# Side-chain requirements of a minibinder against a bacterial GIY-YIG domain-containing protein

The starting design is a 65-residue minibinder that rests its first and third helices against a bacterial GIY-YIG domain-containing protein. Every structure and binding effect described here is computed, and none has been measured.

Target sequence, possibly one domain of the full protein: MSGFVYIMTNKLNSVLYTGSTSDIVARVKQHKEKYFPNSFTAKYNINKLVYLEFFETREEAYIREHQIKRRNRIHKIKLIELKNPMYRDLINEILQDGFDKFT

Starting binder sequence: QEKFDFSKEENREAAEDYYYAIFELAGKEKAEEIKKKLLEAAKVLPSDKFKDLMESVVDKLEAEQ

Folding the sequences together gives this model.
């Protein structure tokens, strides 16, 4: 099973949330719809996808997620800004063009 | 008056989300200090008050950015 590591954020880019999933489209939809309304991400409006990394296995994505989570904010900012300096919501690019440019 | 139950996976996941937000906003050393204080507070606060405390910590740190 493949996996994704992602970073999501709020409108002002003040809170960076790192996660992993086997289905990035479903996960982003859950965040945007506030499927779990009392969750951390719903309360802080964390619904903009700003970083994505593809892995051949879910286990690799899980390991990578924890590597990123343990790094300070500056490291996460560098990861994001290398490929997405404008902090654009990447979900529309994924829906239009697929995942190829994130592999 | 139930306490925050860390034996529940969903509660551990929620607390972890707050911790990583605190870690990112405050840096490792300050986040470890805050974590120790939050764990002590969890022993005495009702679950809803503990959740409110975690939120107020994140809100304060976010405002300091």
């Amino acid at each position: 099973m493949s996996g994704f590591v992602y970073i999501m954020t709020n409108k002002l880019n003040s809170v960076l949330y790192t996660g992993s999933t086997s289905d990035i489209v479903a996960r982003v939809k859950q965040h945007k719809e506030k499927y779990f309304p009392n969750s951390f991400t719903a309360k802080y409006n964390i619904n903009k996808l700003v970083y994505l990394e593809f892995f051949e296995t879910r286990e690799e994505a899980y390991i990578r997620e924890h590597q990123i989570k343990r790094r300070n904010r500056i490291h996460k900012i560098k990861l994001i800004e290398l490929k997405n300096p404008m902090y654009r919501d990447l979900i529309n690019e994924i829906l239009q063009d697929g995942f190829d440019k994130f592999t | 008056q139930e306490k925050f139950d860390f034996s529940k996976e969903e509660n551990r996941e929620a607390a972890e989300d707050y911790y990583y937000a605190i870690f990112e906003l405050a840096g490792k050393e300050k986040a470890e200090e805050i974590k120790k204080k939050l764990l002590e507070a969890a022993k005495v606060l009702p679950s809803d008050k503990f959740k409110d405390l975690m939120e107020s910590v994140v809100d304060k740190l976010e405002a300091e950015q």

On binder helix 1, Asp17, Tyr18 and Ala21 gather around target Phe40. Asp17 also hydrogen-bonds to target Tyr17, and Tyr18 touches target Tyr44. Further along, the helix meets a basic patch, where Tyr20 lies against target Lys69 and Phe23 against target Arg70 and Arg71. Binder Glu24 forms a salt bridge with target Arg73 and a hydrogen bond to the backbone of target Leu16.

On helix 3, Glu55, Val58 and Asp59 meet target Tyr44, and Glu55 pairs with target Lys43. Binder Glu62 lies beside target Val15 and hydrogen-bonds to target Asn10 and Ser14.

Each mutant is made from, and compared with, the working design, meaning the best so far. All changes refer to binder positions.

## Helix 1 along Phe40 and the basic patch

The change p.Tyr20Gln gives a predicted loss. The tyrosine ring lies against target Lys69, and with glutamine the binder has no reliable placement. In this background, the broad ring may support the lysine better than a flexible amide does.

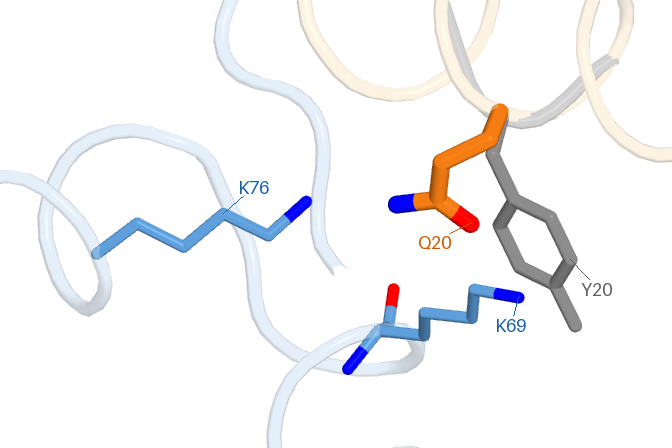
The change p.Tyr20Gln overlaid on the earlier pose near target Lys69 and Lys76, with the old side chain gray, the new one orange and target residues blue. The close-ups each come from a single predicted structure, whose polar contacts are dashed; the description keeps to bonds found in a majority of the models.

The p.Ala14Leu mutant comes out ahead in the prediction. Alanine makes no lasting contact with the target, whereas leucine reaches target Phe40, plausibly extending the nonpolar cover around that ring. This mutant becomes the working design.

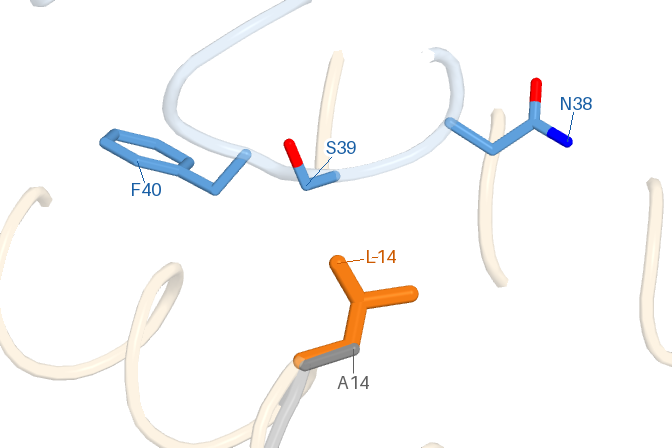
The change p.Ala14Leu beside target Asn38, Ser39 and Phe40.

Together, p.Glu24Leu and p.Leu25Ile produce a large predicted loss. In the working design, Glu24 forms salt bridges with target Arg73 and Lys76, while Leu25 only grazes target Ser14. The mutant cannot be placed with confidence. Removing an acid from a basic site is a likely cause, although the two changes are not separated, and neither is kept.

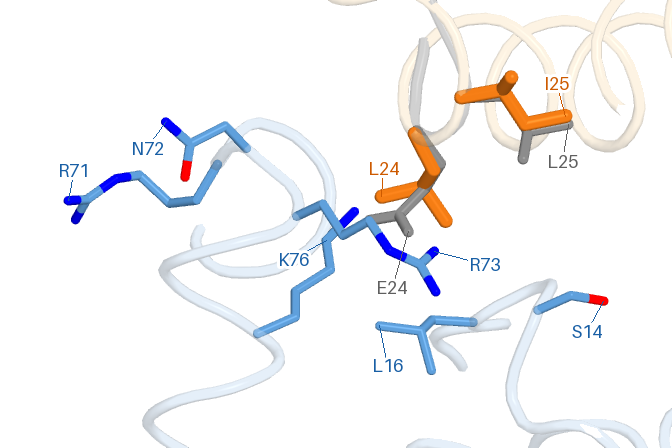
The changes p.Glu24Leu and p.Leu25Ile on the earlier pose, near target Ser14, Arg73 and Lys76.

The change p.Asp17Ser is computed to be strongly unfavorable. Aspartate hydrogen-bonds to target Tyr17 and fits against both that ring and Phe40. Serine yields no dependable pose, perhaps because it is too short to fill the same space.

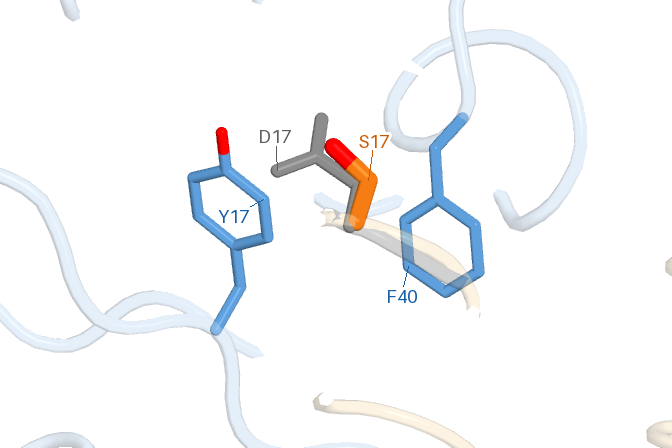
The change p.Asp17Ser on the earlier pose, with target Tyr17 and Phe40.

With p.Ala21Val, the binder comes out far behind in the prediction. The alanine methyl group sits directly against target Phe40, and the valine mutant finds no settled position. A branched side chain probably crowds this close approach, and valine is also less suited to a helix.

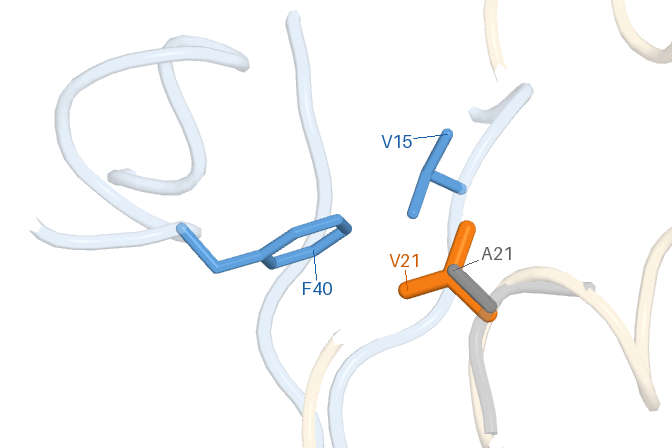
The change p.Ala21Val on the earlier pose, with target Val15 and Phe40.

A predicted loss follows from p.Tyr20Arg. The binder adopts a different pose, in which arginine touches target Tyr44 in place of the tyrosine's contact with Lys69. A positive charge may be poorly tolerated beside the basic patch.

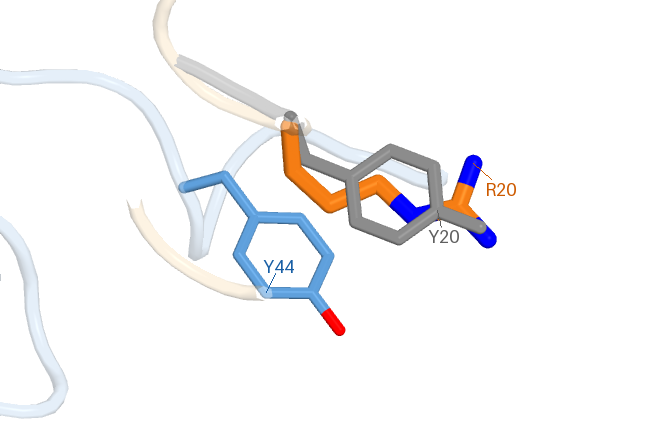
The change p.Tyr20Arg near target Tyr44, with the earlier binder overlaid on the mutant's pose.

The change p.Tyr18Phe brings a large predicted loss. Tyrosine lies against target Phe40 and Tyr44, and although phenylalanine keeps the ring, the mutant's placement is uncertain. No hydrogen bond from the hydroxyl to the target is evident, so the contacts do not explain this result.

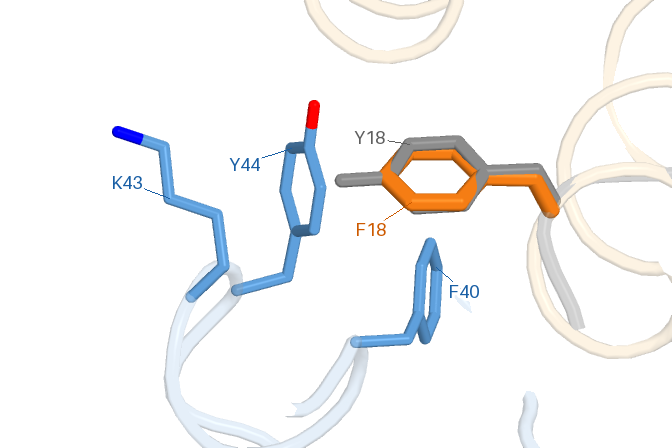
The change p.Tyr18Phe on the earlier pose, with target Phe40, Lys43 and Tyr44.

The p.Phe23Glu mutant falls far behind in the prediction. Phenylalanine rests against target Arg70 and Arg71, while glutamate gives no well-defined complex despite its complementary charge. Arginine offers a flat guanidinium group and a hydrocarbon stem, which here appear to suit a ring better than an acid. The working design still carries only p.Ala14Leu.

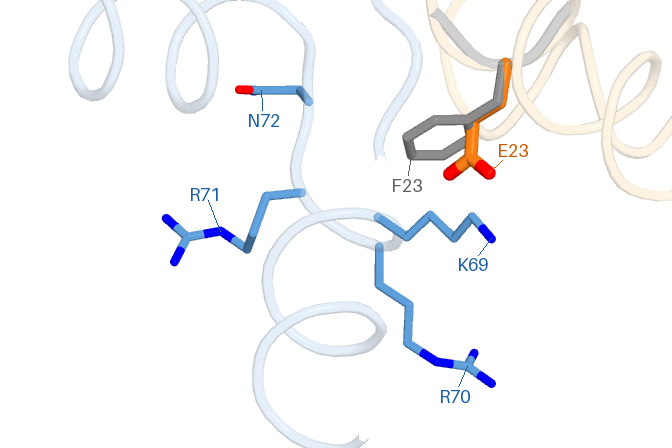
The change p.Phe23Glu on the earlier pose, with target Arg70 and Arg71.

## Helix 3 at Lys43 and Tyr44

The change p.Glu55Tyr is computed to be highly unfavorable. Glutamate lies along target Lys43 and forms a salt bridge with it, while its backbone hydrogen-bonds to target Tyr44. Tyrosine cannot supply the charge, which may be why no reliable pose emerges.

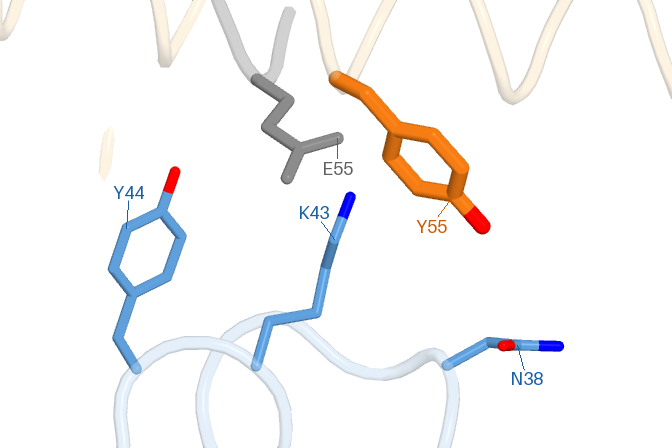
The change p.Glu55Tyr beside target Asn38, Lys43 and Tyr44.

For p.Glu55Gln, the result is a large predicted loss. The binder sits differently, with residue 55 leaving target Lys43 and Tyr44 to touch Leu16 and Arg73 and hydrogen-bond to the Leu16 backbone. Since glutamine nearly matches glutamate in size, the negative charge seems to help hold the original arrangement.

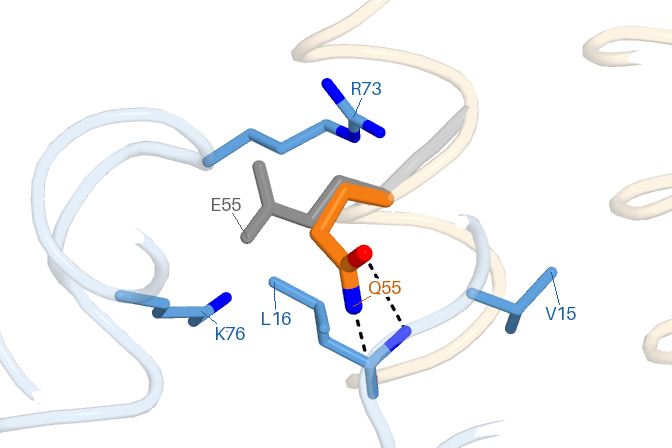
The change p.Glu55Gln near target Leu16 and Arg73, with the earlier binder overlaid on the mutant's pose.

The p.Glu55Arg mutant comes out far behind in the prediction. It replaces the acidic partner of target Lys43 with a positive group, presumably turning attraction into repulsion, and its position on the target is unresolved.

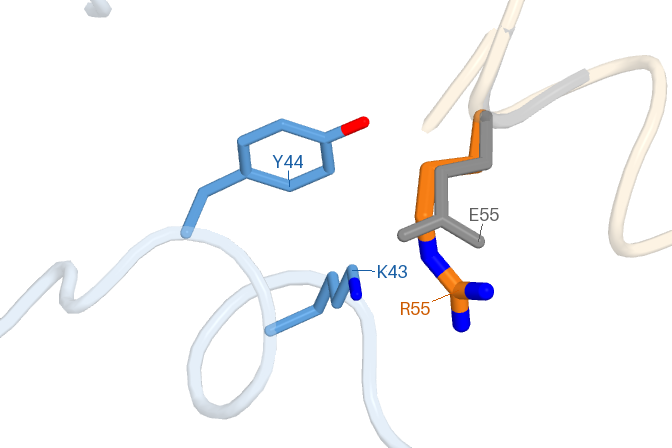
The change p.Glu55Arg on the earlier pose, with target Lys43 and Tyr44.

Introducing p.Glu55Phe causes a large predicted loss. No trustworthy pose remains, which suggests that a nonpolar ring cannot make up for the salt bridge to target Lys43. The working design keeps Glu55.

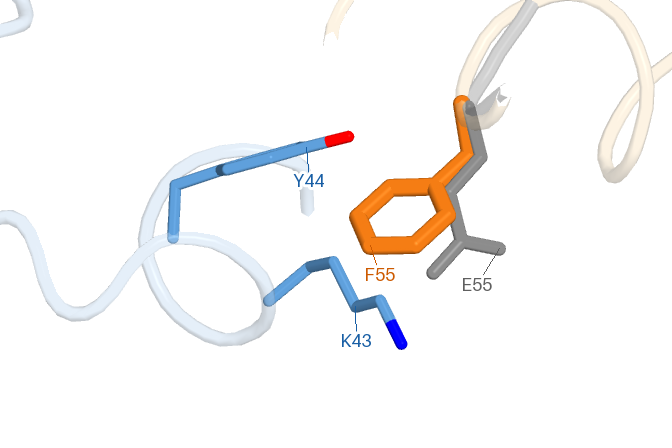
The change p.Glu55Phe on the earlier pose, with target Lys43 and Tyr44.

## Both helices across the aromatic and basic surfaces

The combination of p.Leu14Ser and p.Glu24Leu is computed to be strongly unfavorable. It removes both the leucine that covers target Phe40 and the acid that pairs with target Arg73 and Lys76, leaving the placement in doubt. Either could contribute, and neither change is tested alone.

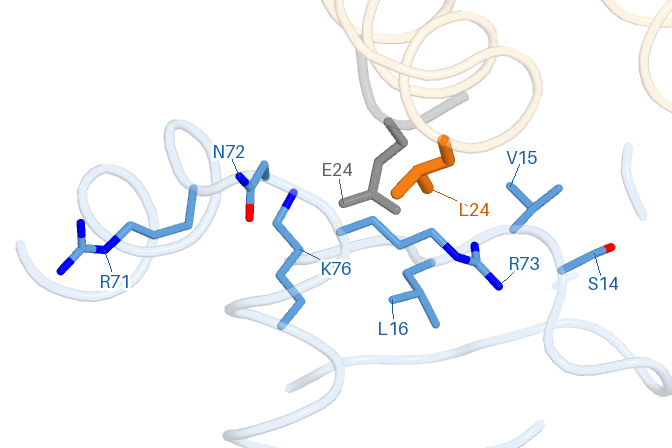
The change p.Glu24Leu beside target Leu16, Arg73 and Lys76.

A large predicted loss accompanies p.Glu55Trp. The bulky indole offers target Lys43 no countercharge, and the binder has no clear pose. Aromatic, amide and basic replacements all fare poorly here, so the missing carboxylate is the simplest shared explanation.

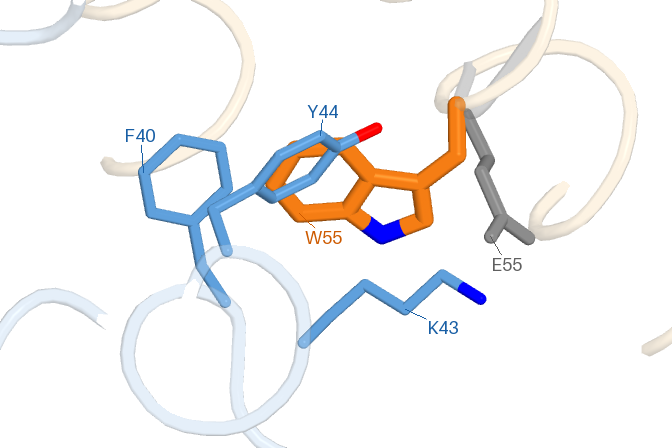
The change p.Glu55Trp on the earlier pose, with target Phe40, Lys43 and Tyr44.

The p.Tyr20Glu mutant lands far behind in the prediction. Glutamate could in principle pair with target Lys69, where the ring lay, but no convincing complex forms. As at binder position 23, a nearby positive charge appears insufficient to make an acid suitable.

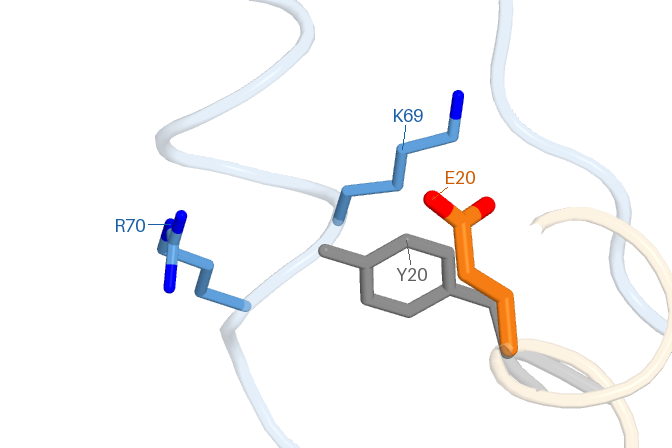
The change p.Tyr20Glu on the earlier pose, with target Lys69 and Arg70.

The change p.Leu14Pro gives a large predicted loss. The side chain that reaches target Phe40 is gone, and the pose becomes uncertain. Because the starting design sits on the target with only alanine here, proline probably does further harm by distorting helix 1. Leu14 stays.

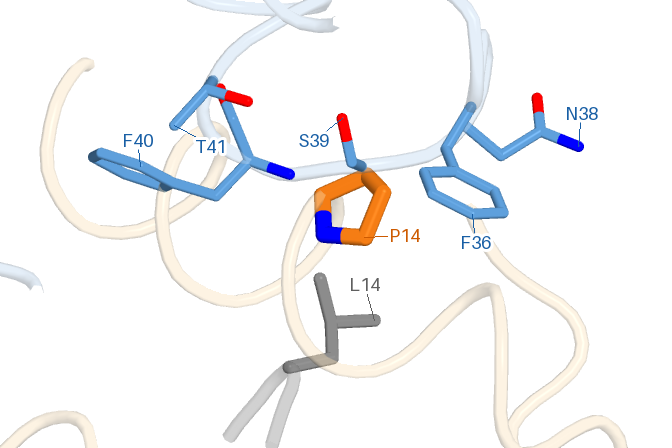
The change p.Leu14Pro on the earlier pose, with target Asn38, Ser39 and Phe40.

## The surface around Val15 and Lys76

With p.Glu62Leu, the binder comes out far ahead in the prediction. In the working design, this helix 3 glutamate touches and hydrogen-bonds to target Ser14. Leucine instead settles against target Val15 and Tyr44, and binder Glu24 regains its hydrogen bond to the backbone of target Leu16. Covering nonpolar surface is probably worth more here than a polar contact for which water competes. This mutant becomes the working design.

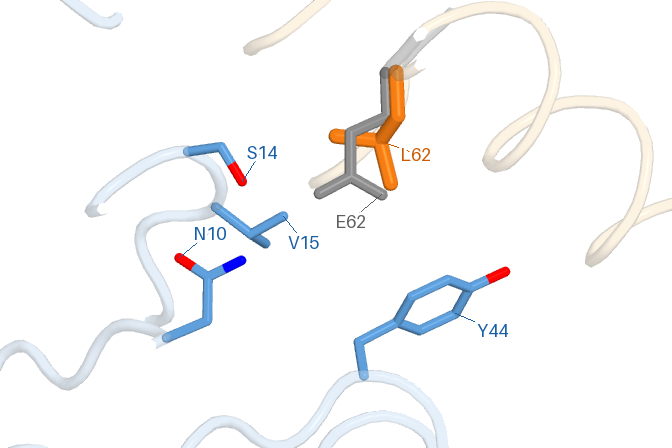
The change p.Glu62Leu beside target Asn10, Ser14, Val15 and Tyr44.

The pair p.Tyr20Gln and p.Glu24Asp is computed to be favorable. Glutamine maintains the contact with target Lys69. The shorter aspartate keeps the salt bridge to target Lys76 but gives up the contacts with Arg73 and Leu16, so the contacts do not account for the gain. Although p.Tyr20Gln alone is a predicted loss in the starting design, the background now includes Leu14 and Leu62, and neither change can be credited separately. Both are carried forward.

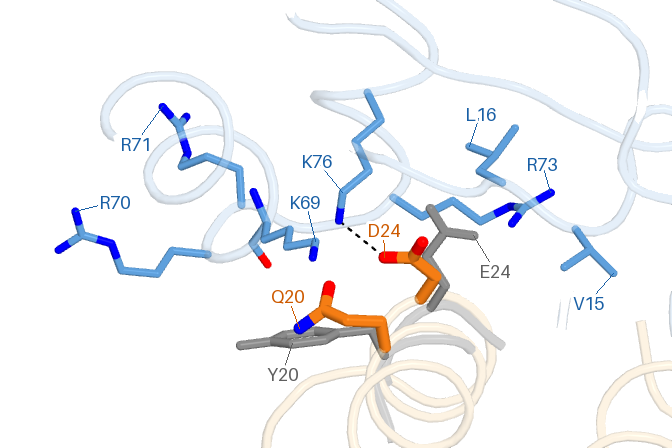
The changes p.Tyr20Gln and p.Glu24Asp beside target Leu16, Lys69, Arg73 and Lys76.

## The interface as a whole

The best design of the series combines p.Ala14Leu, p.Tyr20Gln, p.Glu24Asp and p.Glu62Leu. It shows a large predicted gain over the start, and its interface is modelled with confidence.

Final binder sequence: QEKFDFSKEENRELAEDYYQAIFDLAGKEKAEEIKKKLLEAAKVLPSDKFKDLMESVVDKLLAEQ

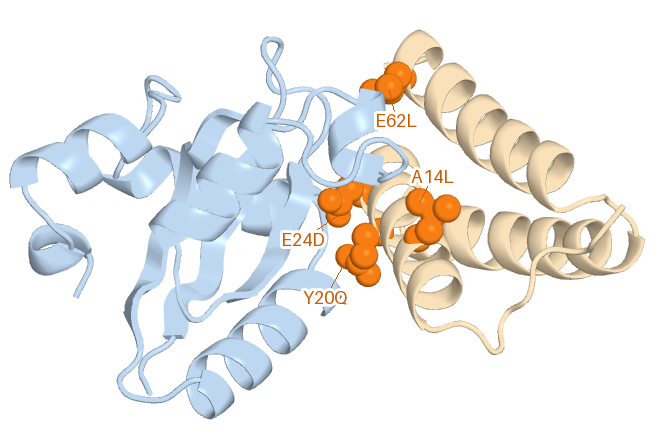
The whole final complex, with the target pale blue, the binder pale orange and side chains that differ from the start as orange spheres.

The predictions favor a binder that closely surrounds target Phe40 and Tyr44. On helix 1, this means leucine at 14, aspartate at 17, tyrosine at 18 and a small alanine at 21. On helix 3, leucine at 62 extends the nonpolar contact to target Val15. Binder Val58 and Asp59 also meet Tyr44, although alternatives to them are untested.

The target's basic residues call for different partners at different sites. The predictions favor glutamate at binder position 55 for target Lys43, an aromatic ring at 23 for target Arg70 and Arg71, and probably an acid at 24 for target Lys76, though that position is only changed in pairs. Position 20 does best with an uncharged side chain against target Lys69, either tyrosine or, alongside Asp24 in the final background, glutamine.

The changes to avoid, on this computed evidence, are removing the acid at 55 and probably at 24, placing a charge at 20 or glutamate at 23, and putting proline at 14. Even modest changes around target Phe40 are disfavored, namely serine at binder position 17, phenylalanine at 18 and valine at 21.